# A minibinder against an aminoglycoside nucleotidyltransferase

The target is an aminoglycoside nucleotidyltransferase from Paracoccaceae.

Target sequence: MRQTMSPEMPDRMAARICTALAQAGVTVWIDGGWGVDALLGRQTRPHGDLDLVVAATDLEPLLARLDEMGFAVIDSPDQRAWNFVLGDDAGHRIDLHVVVFGTGGDGIYGPPENGESYPAAAFAGRGDLAGQQVRCMTAEFQIANRRGYALRDVDLHDIRVLRDVFGI

Starting binder sequence: MLTPRERERKQLALKFKIALDLYDIAVRYGDGSGIQQEAARTHKRRAARIIRTARERGHTELADEVLAELRRRLQ

The two are predicted to dock like this:
């Protein structure tokens, strides 16, 4: 019997979210695990949430549309104004990342003095999420973003499938 | 235990705090560029809309509190 306490973001809900935002004229880029599977055009593993990147100027229409779908801000001591979680009553979770695009197209992430950004090239990814054409972070960025010694098993999985399909 | 009305009040407060913190980043720690100025204007408009929503829905104490905070930041 499957446990119902763990959060899960199924493909149909992720696609429904992306479709609703597109219909509202809100551009997002899928990051994280769903971003990987969107690049591949198929789901390769379960995902606990949907990671979305959005421009600061689109944050308000994004929040308004997702509120209509039942998504509310999850109160957490770890939240930051440029990175916070939305959740609905069914346990779906959206991990939202807010950027300010510089003139060169880099996505400045948080206070500019922190020096954190998404490189402009990372925003060029395109994918398919359960039949919905989506923007996502590129395969190169997804691999580069998973560098380090403390990678989870799902991170190693994601690197492997990206390398296998894209030859990188 | 939060009633639906108390939950709504908490959501408005959380969203206002996010808008105000993003505004603060844009005006206090940014480089003063047009991109950061546009971001600041966007967050200010969102904060103002949250205040109006709070008042329209009868969260008068919240609306007064967050209006006072916004005015302090805009000096």
């Amino acid at each position: 019997m499957r446990q119902t306490m763990s959060p899960e973001m199924p493909d149909r809900m992720a696609a429904r979210i992306c479709t609703a935002l597109a219909q509202a004229g809100v551009t997002v880029w899928i990051d994280g695990g769903w971003g990987v599977d969107a690049l591949l055009g198929r789901q390769t593993r379960p995902h606990g949430d949907l990671d979305l990147v959005v421009a600061a100027t689109d944050l308000e229409p994004l929040l308004a549309r997702l509120d209509e779908m039942g998504f509310a801000v999850i109160d957490s001591p770890d939240q930051r104004a440029w990175n916070f979680v939305l959740g609905d009553d069914a346990g779906h979770r959206i991990d939202l990342h807010v950027v300010v695009f510089g003139t060169g197209g880099d996505g400045i992430y948080g206070p500019p003095e922190n020096g954190e950004s998404y490189p402009a090239a990372a925003f060029a990814g395109r994918g398919d999420l359960a039949g919905q054409q989506v923007r996502c972070m590129t395969a190169e960025f997804q691999i580069a973003n998973r560098r380090g010694y403390a990678l989870r098993d799902v991170d190693l999985h994601d690197i492997r499938v990206l390398r296998d399909v894209f030859g990188i | 235990m939060l009633t639906p009305r108390e939950r709504e009040r908490k959501q408005l407060a959380l969203k206002f705090k996010i808008a105000l913190d993003l505004y603060d980043i844009a005006v206090r720690y940014g480089d003063g560029s047009g991109i950061q100025q546009e971001a600041a204007r966007t967050h200010k408009r969102r904060a103002a809309r949250i205040i109006r929503t709070a008042r329209e829905r009868g969260h008068t104490e919240l609306a007064d509190e967050v209006l006072a905070e916004l005015r302090r930041r805009l000096q």

All structures and binding outcomes here are computed, and none has been tested by experiment.

## The surface around target Leu63 and Val73

The first variant changes the binder's lysine 15 to histidine. This lysine, in helix 1, forms a salt bridge with target Asp67 and rests against Val73. The variant is predicted to bind more tightly than the starting binder and becomes the working design. His15 gives up the salt bridge but touches both Leu63 and Val73 of the target, and binder Asp31 and His43 gain hydrogen bonds to the target backbone. A compact ring probably suits this nonpolar surface better than a long, charged chain.

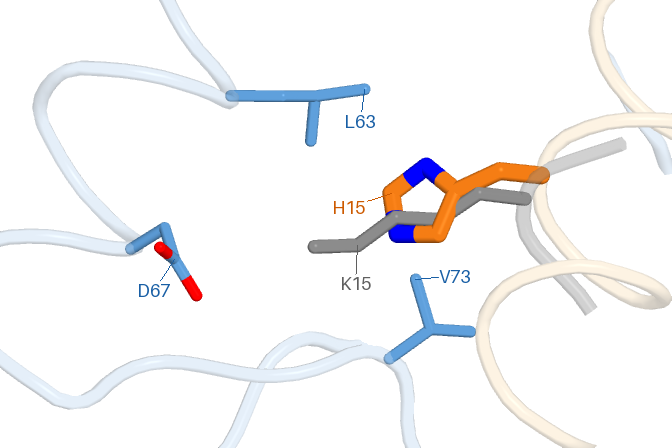
Lysine 15 to histidine near target Leu63, Asp67 and Val73, with the old side chain gray, the new one orange and target residues blue. Here and below, any dashes link polar atoms that lie close in one sampled model; the text goes by what most predictions agree on, which may be fewer bonds.

In helix 2 of the binder, arginine 46 to alanine trims a side chain that lies against target Glu60. Taken alone, this substitution is expected to leave binding about where it was, and it is not kept. Ala46 only grazes Glu60, which suggests that the arginine contributes little despite its complementary charge.

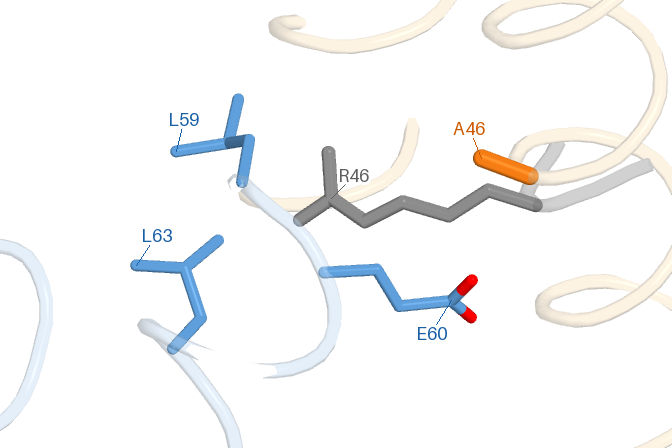
Arginine 46 to alanine near target Leu59, Glu60 and Leu63.

Leucine 14 to glycine removes a binder side chain that contacts target Val73 and Asp75. The modeling suggests much looser binding, so Leu14 stays. No reliable bound arrangement emerges. Glycine offers nothing to cover Val73 and tends to destabilize helices, and either effect could be responsible.

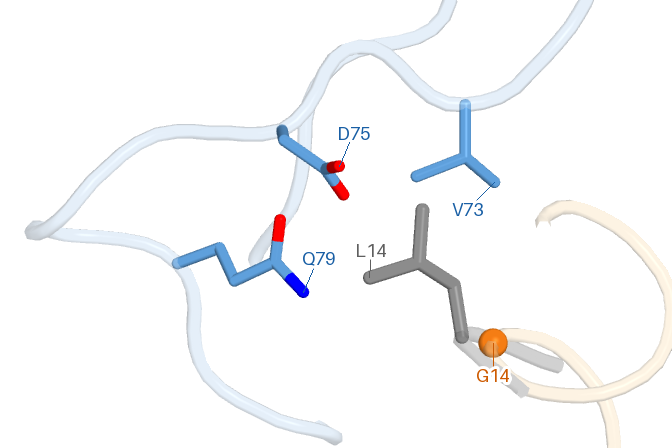
Leucine 14 to glycine near target Val73, Asp75 and Gln79.

The next variant changes the binder's arginine 46, still lying against target Glu60, to phenylalanine. With this substitution, binding is expected to strengthen, and the variant becomes the working design. Phe46 retains the contact with Glu60 and also reaches target Leu63. Its flat, rigid ring may fit against this target helix better than flexible arginine or tiny alanine.

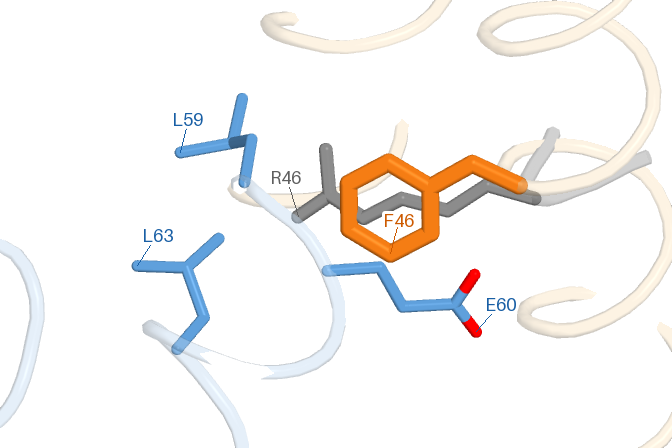
Arginine 46 to phenylalanine near target Leu59, Glu60 and Leu63.

Glutamine 11 to valine is paired with histidine 15 to isoleucine. Binder Gln11 touches target Ala72 and Val73 and hydrogen-bonds to the Val73 backbone, while His15 now leans on target Leu63. The predicted outcome is a large loss of affinity, and neither substitution is kept. Val11 touches only Ala72, and Ile15 trades Leu63 for Val73. The lost hydrogen bond is a plausible cost, as are two β-branched residues in one helix, but the substitutions cannot be judged separately.

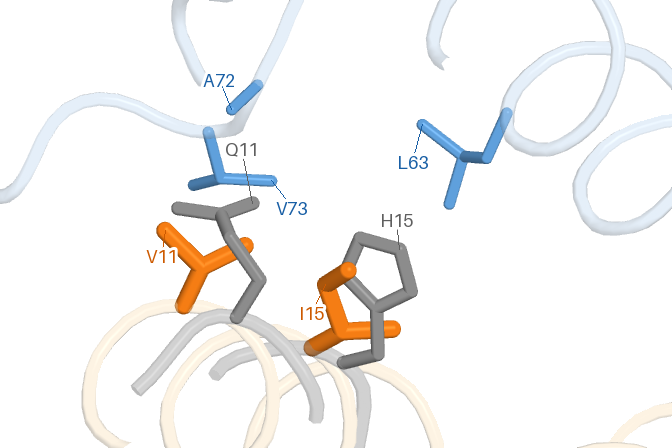
Glutamine 11 to valine and histidine 15 to isoleucine near target Leu63, Ala72 and Val73.

Leucine 14 to lysine places a positive charge where the binder meets target Val73 and Asp75. This variant is predicted to bind about as tightly as the working design, which remains unchanged. Lys14 lies along Val73, hydrogen-bonds to its backbone and forms a salt bridge with Asp75, while binder Lys10 loses its contact with that aspartate. Unlike glycine, lysine has a hydrocarbon stem that can probably stand in for leucine.

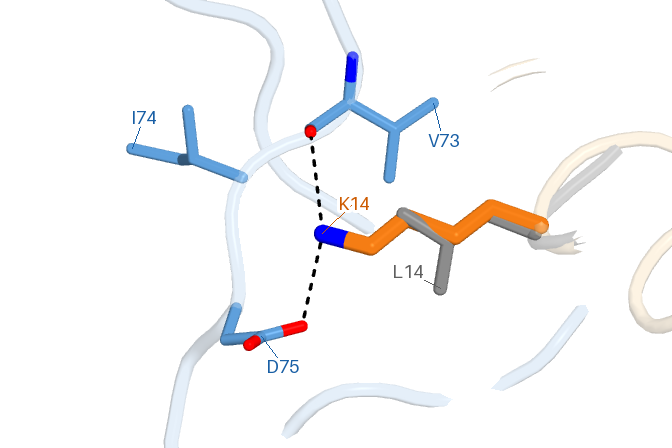
Leucine 14 to lysine near target Val73, Ile74 and Asp75.

Histidine 15 to phenylalanine comes with phenylalanine 46 to methionine. Both original binder residues touch target Leu63, and Phe46 also touches Glu60. In the prediction, the pair binds far less tightly and is set aside. Phe15 contacts Leu63 and Val73, while Met46 holds only Glu60. The larger ring at 15 may fit poorly, or the ring at 46 may be missed, but these modest contact changes do not explain so large a drop.

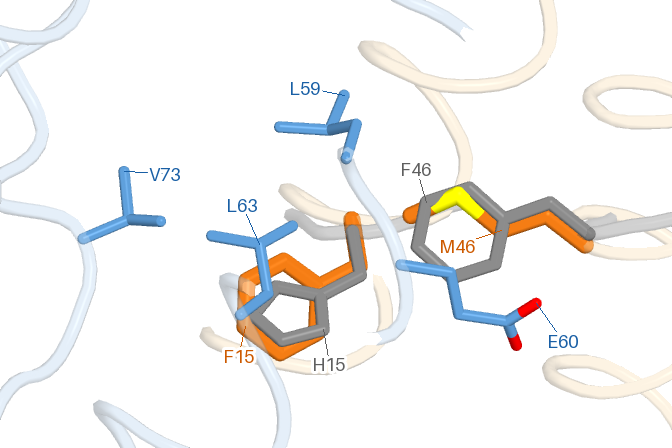
Histidine 15 to phenylalanine and phenylalanine 46 to methionine near target Leu59, Glu60, Leu63 and Val73.

## The patch around target Phe84 and its flanks

Isoleucine 18 to valine shortens a binder side chain that sits against target Val73 and Phe84. The modeled complex suggests that this loosens binding, so Ile18 remains. Val18 touches Ala81 and Phe84 but no longer reaches Val73. Isoleucine's extra carbon apparently helps it span this hydrophobic patch.

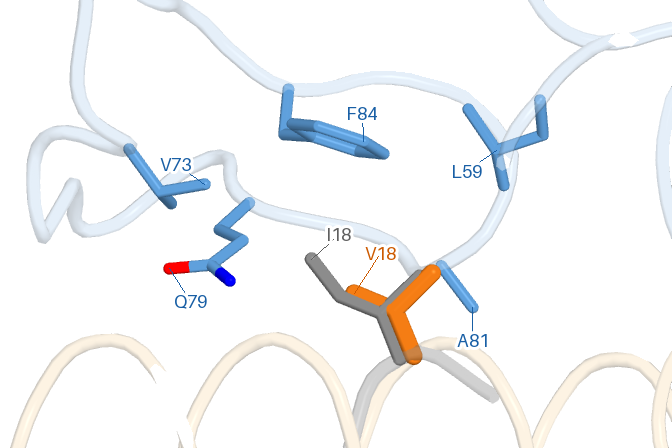
Isoleucine 18 to valine near target Val73, Ala81 and Phe84.

Another variant combines glutamine 11 to leucine, isoleucine 18 to tyrosine and tyrosine 29 to leucine. Binder Gln11 touches target Ala72 and Val73 and bonds to the latter's backbone, Ile18 spans Val73 and Phe84, and Tyr29 rests on Pro112. If all three are applied, binding is expected to fall, and the working design stands. Leu11 keeps the packing without the hydrogen bond, Tyr18 leaves Val73 to lie against Arg80, Ala81 and Phe84, and Leu29 meets Val100, Ile108 and Pro112. The added contacts may not repay the weaker hold on Val73, though no substitution is isolated.

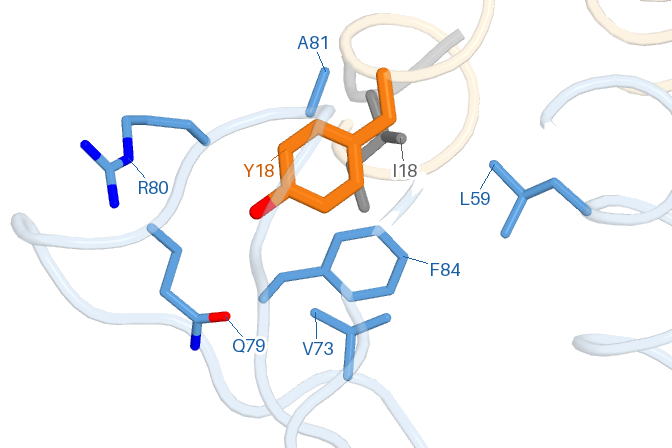
Isoleucine 18 to tyrosine near target Val73, Arg80, Ala81 and Phe84.

Leucine 22 to alanine, phenylalanine 46 to leucine and arginine 49 to tyrosine alter both binder helices. Leu22 contacts target Ala81 and Trp82, Phe46 covers Glu60 and Leu63, and Arg49 forms a salt bridge with Glu60. The predicted result is a severe loss of affinity, and all three are dropped. The model finds no dependable placement for the binder. Removing hydrophobic bulk and a charge pair together may leave too little to anchor it.

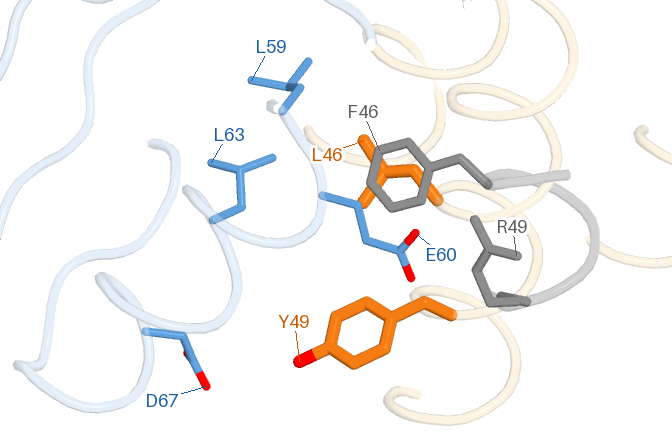
Phenylalanine 46 to leucine and arginine 49 to tyrosine near target Leu59, Glu60, Leu63 and Asp67.

## Target Glu60 and the region from Val100 to Glu113

Phenylalanine 46 to histidine exchanges the binder ring that covers target Glu60 and Leu63 for a smaller, polar one. The variant is predicted to bind about as well as the working design, and Phe46 is retained. His46 touches only Glu60. The Leu63 contact therefore seems dispensable, and a flat ring may matter more here than hydrophobicity.

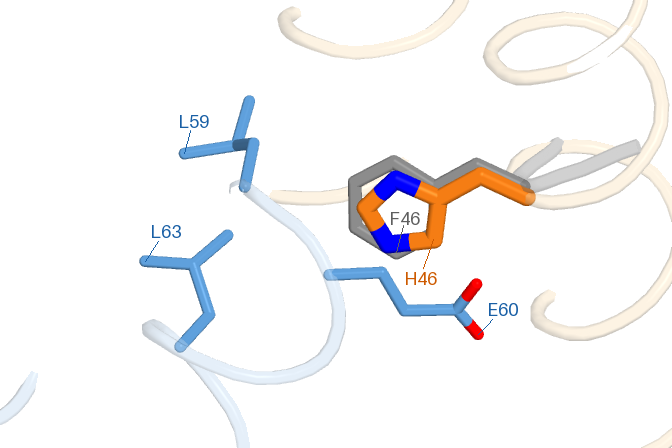
Phenylalanine 46 to histidine near target Leu59, Glu60 and Leu63.

Lysine 10 to arginine, tyrosine 29 to leucine and arginine 49 to asparagine come next. These binder residues meet target Asp75, Pro112 and Glu60 respectively, the last through a salt bridge. Taken together, the substitutions are expected to make little difference to binding, and none is adopted. Arg10 forms a salt bridge with Asp75, Leu29 only brushes Pro112 and Glu113, and Asn49 hydrogen-bonds to Glu60. These positions appear tolerant, although gains and losses could be canceling.

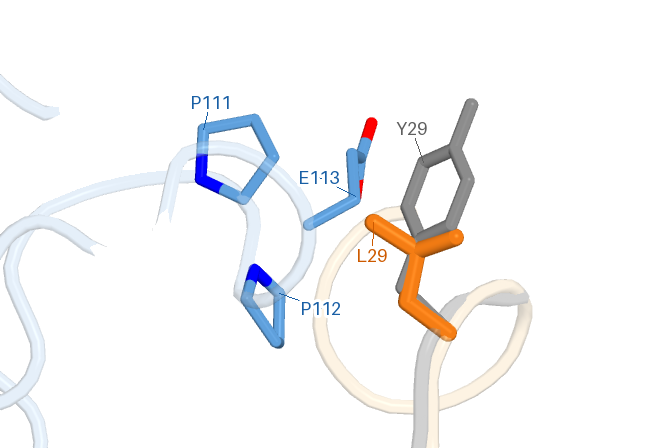
Tyrosine 29 to leucine near target Pro111, Pro112 and Glu113.

Isoleucine 25 to valine accompanies isoleucine 35 to proline. Binder Ile25 touches target Trp82 and Pro111, and Ile35, early in helix 2, touches Gly102 and Thr103. The modeled complex suggests tighter binding, and this variant becomes the working design. Both new residues keep those partners, while binder Tyr29 gains target Pro111 and binder Glu38 gains target Thr57. Proline often suits the start of a helix, and smaller side chains may allow a closer approach, but the credit belongs to the pair.

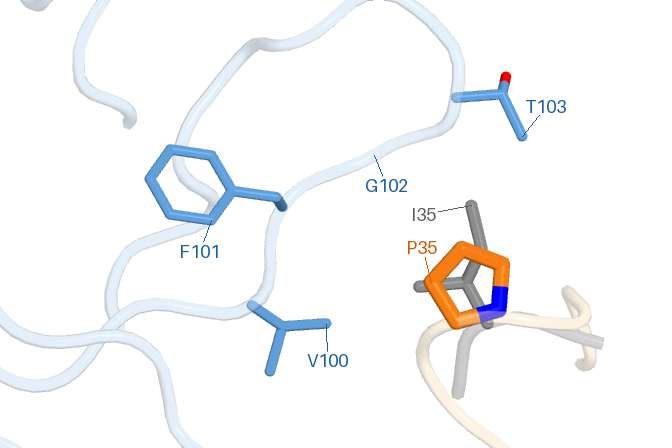
Isoleucine 35 to proline near target Val100, Phe101, Gly102 and Thr103.

## Target Ala56 and the Val73 loop

Isoleucine 18 to arginine is combined with histidine 43 to leucine and arginine 49 to histidine. Binder Ile18 contacts target Val73 and Phe84, His43 rests on Ala56, and Arg49 pairs with Glu60. With these substitutions, predicted binding falls sharply, and the variant is discarded. The binder shifts on the target: Arg18 touches Ala81 and Phe84 but not Val73, Leu43 has no lasting partner, and His49 hydrogen-bonds to Glu60. A charge in the hydrophobic patch at position 18 is a likely, though unisolated, cause.

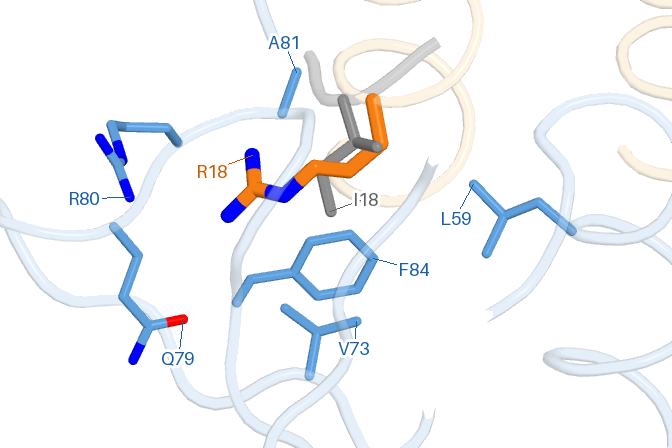
Isoleucine 18 to arginine near target Val73, Ala81 and Phe84.

A further variant joins leucine 14 to lysine, glutamine 36 to threonine and histidine 43 to leucine. Binder Leu14 touches target Val73 and Asp75, Gln36 touches Val100, and His43 touches Ala56. The predicted outcome is a gain of affinity, and all three enter the working design. Lys14 lies on Val73 and forms a salt bridge with Asp75, while Thr36 and Leu43 keep their predecessors' partners. Binder Ile18 and Asp21 gain target Ala81, and binder Leu22 gains Val98. Since Lys14 alone made little difference earlier, the benefit may come from helix 2, whose new side chains suit nonpolar partners, or from the combination.

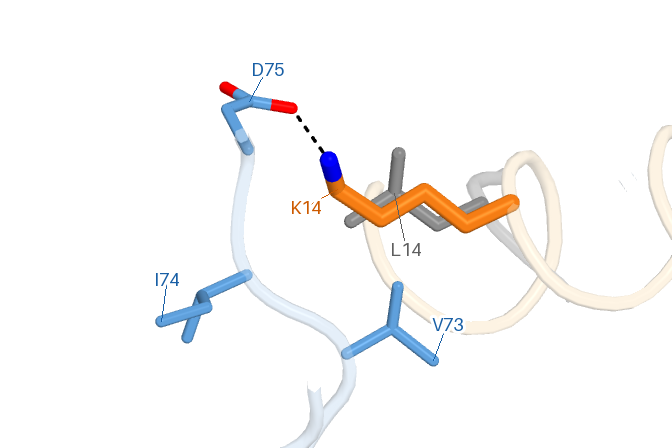
Leucine 14 to lysine near target Val73, Ile74 and Asp75.

Glutamine 11 to asparagine is tried with leucine 43 to lysine. Binder Gln11 contacts target Ala72 and Val73, including the backbone hydrogen bond, and Leu43 sits on Ala56. This variant is predicted to bind far less tightly and is not kept. Asn11 preserves the backbone bond and adds one to Asp67 but stops packing against Val73. Lys43 touches Ala56 and bonds to its backbone. Elsewhere, binder Ile18, Ala26 and Ser33 lose contacts. The new hydrogen bonds may not offset the lost packing and the cost of partly burying a charge.

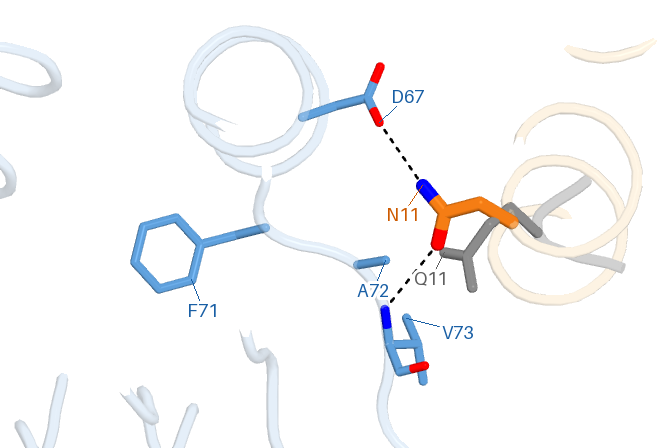
Glutamine 11 to asparagine near target Asp67, Ala72 and Val73.

## The whole interface

The best design overall carries Lys14, His15, Val25, Pro35, Thr36, Leu43 and Phe46. Its interface is modeled with confidence, and it is predicted to bind far more tightly than the starting binder.

Final binder sequence: MLTPRERERKQLAKHFKIALDLYDVAVRYGDGSGPTQEAARTLKRFAARIIRTARERGHTELADEVLAELRRRLQ

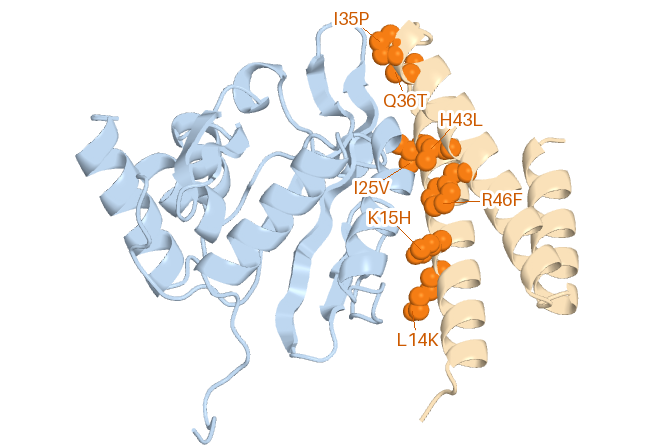
The final complex, with the target pale blue, the binder pale orange and side chains that differ from the start as orange spheres.

The predictions favor a binder that surrounds target Val73 and covers the neighboring hydrophobic patch. On helix 1, they favor glutamine at 11 for packing and a backbone hydrogen bond, leucine or lysine at 14, histidine at 15 against target Leu63, and isoleucine at 18 between target Val73 and Phe84. Binder Leu22 extends this cover over target Ala81, Trp82 and Val98.

On helix 2, they favor a flat ring at 46, either phenylalanine or histidine, with a hydrogen-bond donor at 49 facing target Glu60. Val25 with Pro35, and Thr36 and Leu43 with Lys14, are supported only as sets. Positions 10, 29 and 49 appear more forgiving.

The predictions argue against glycine at 14 and valine at 18. On the evidence of combined substitutions only, they also discourage replacing Gln11, placing isoleucine or phenylalanine at 15, placing tyrosine or arginine at 18, shrinking Leu22 and putting lysine at 43. Extra polar bonds do not reliably improve predicted binding, so close nonpolar fit deserves priority.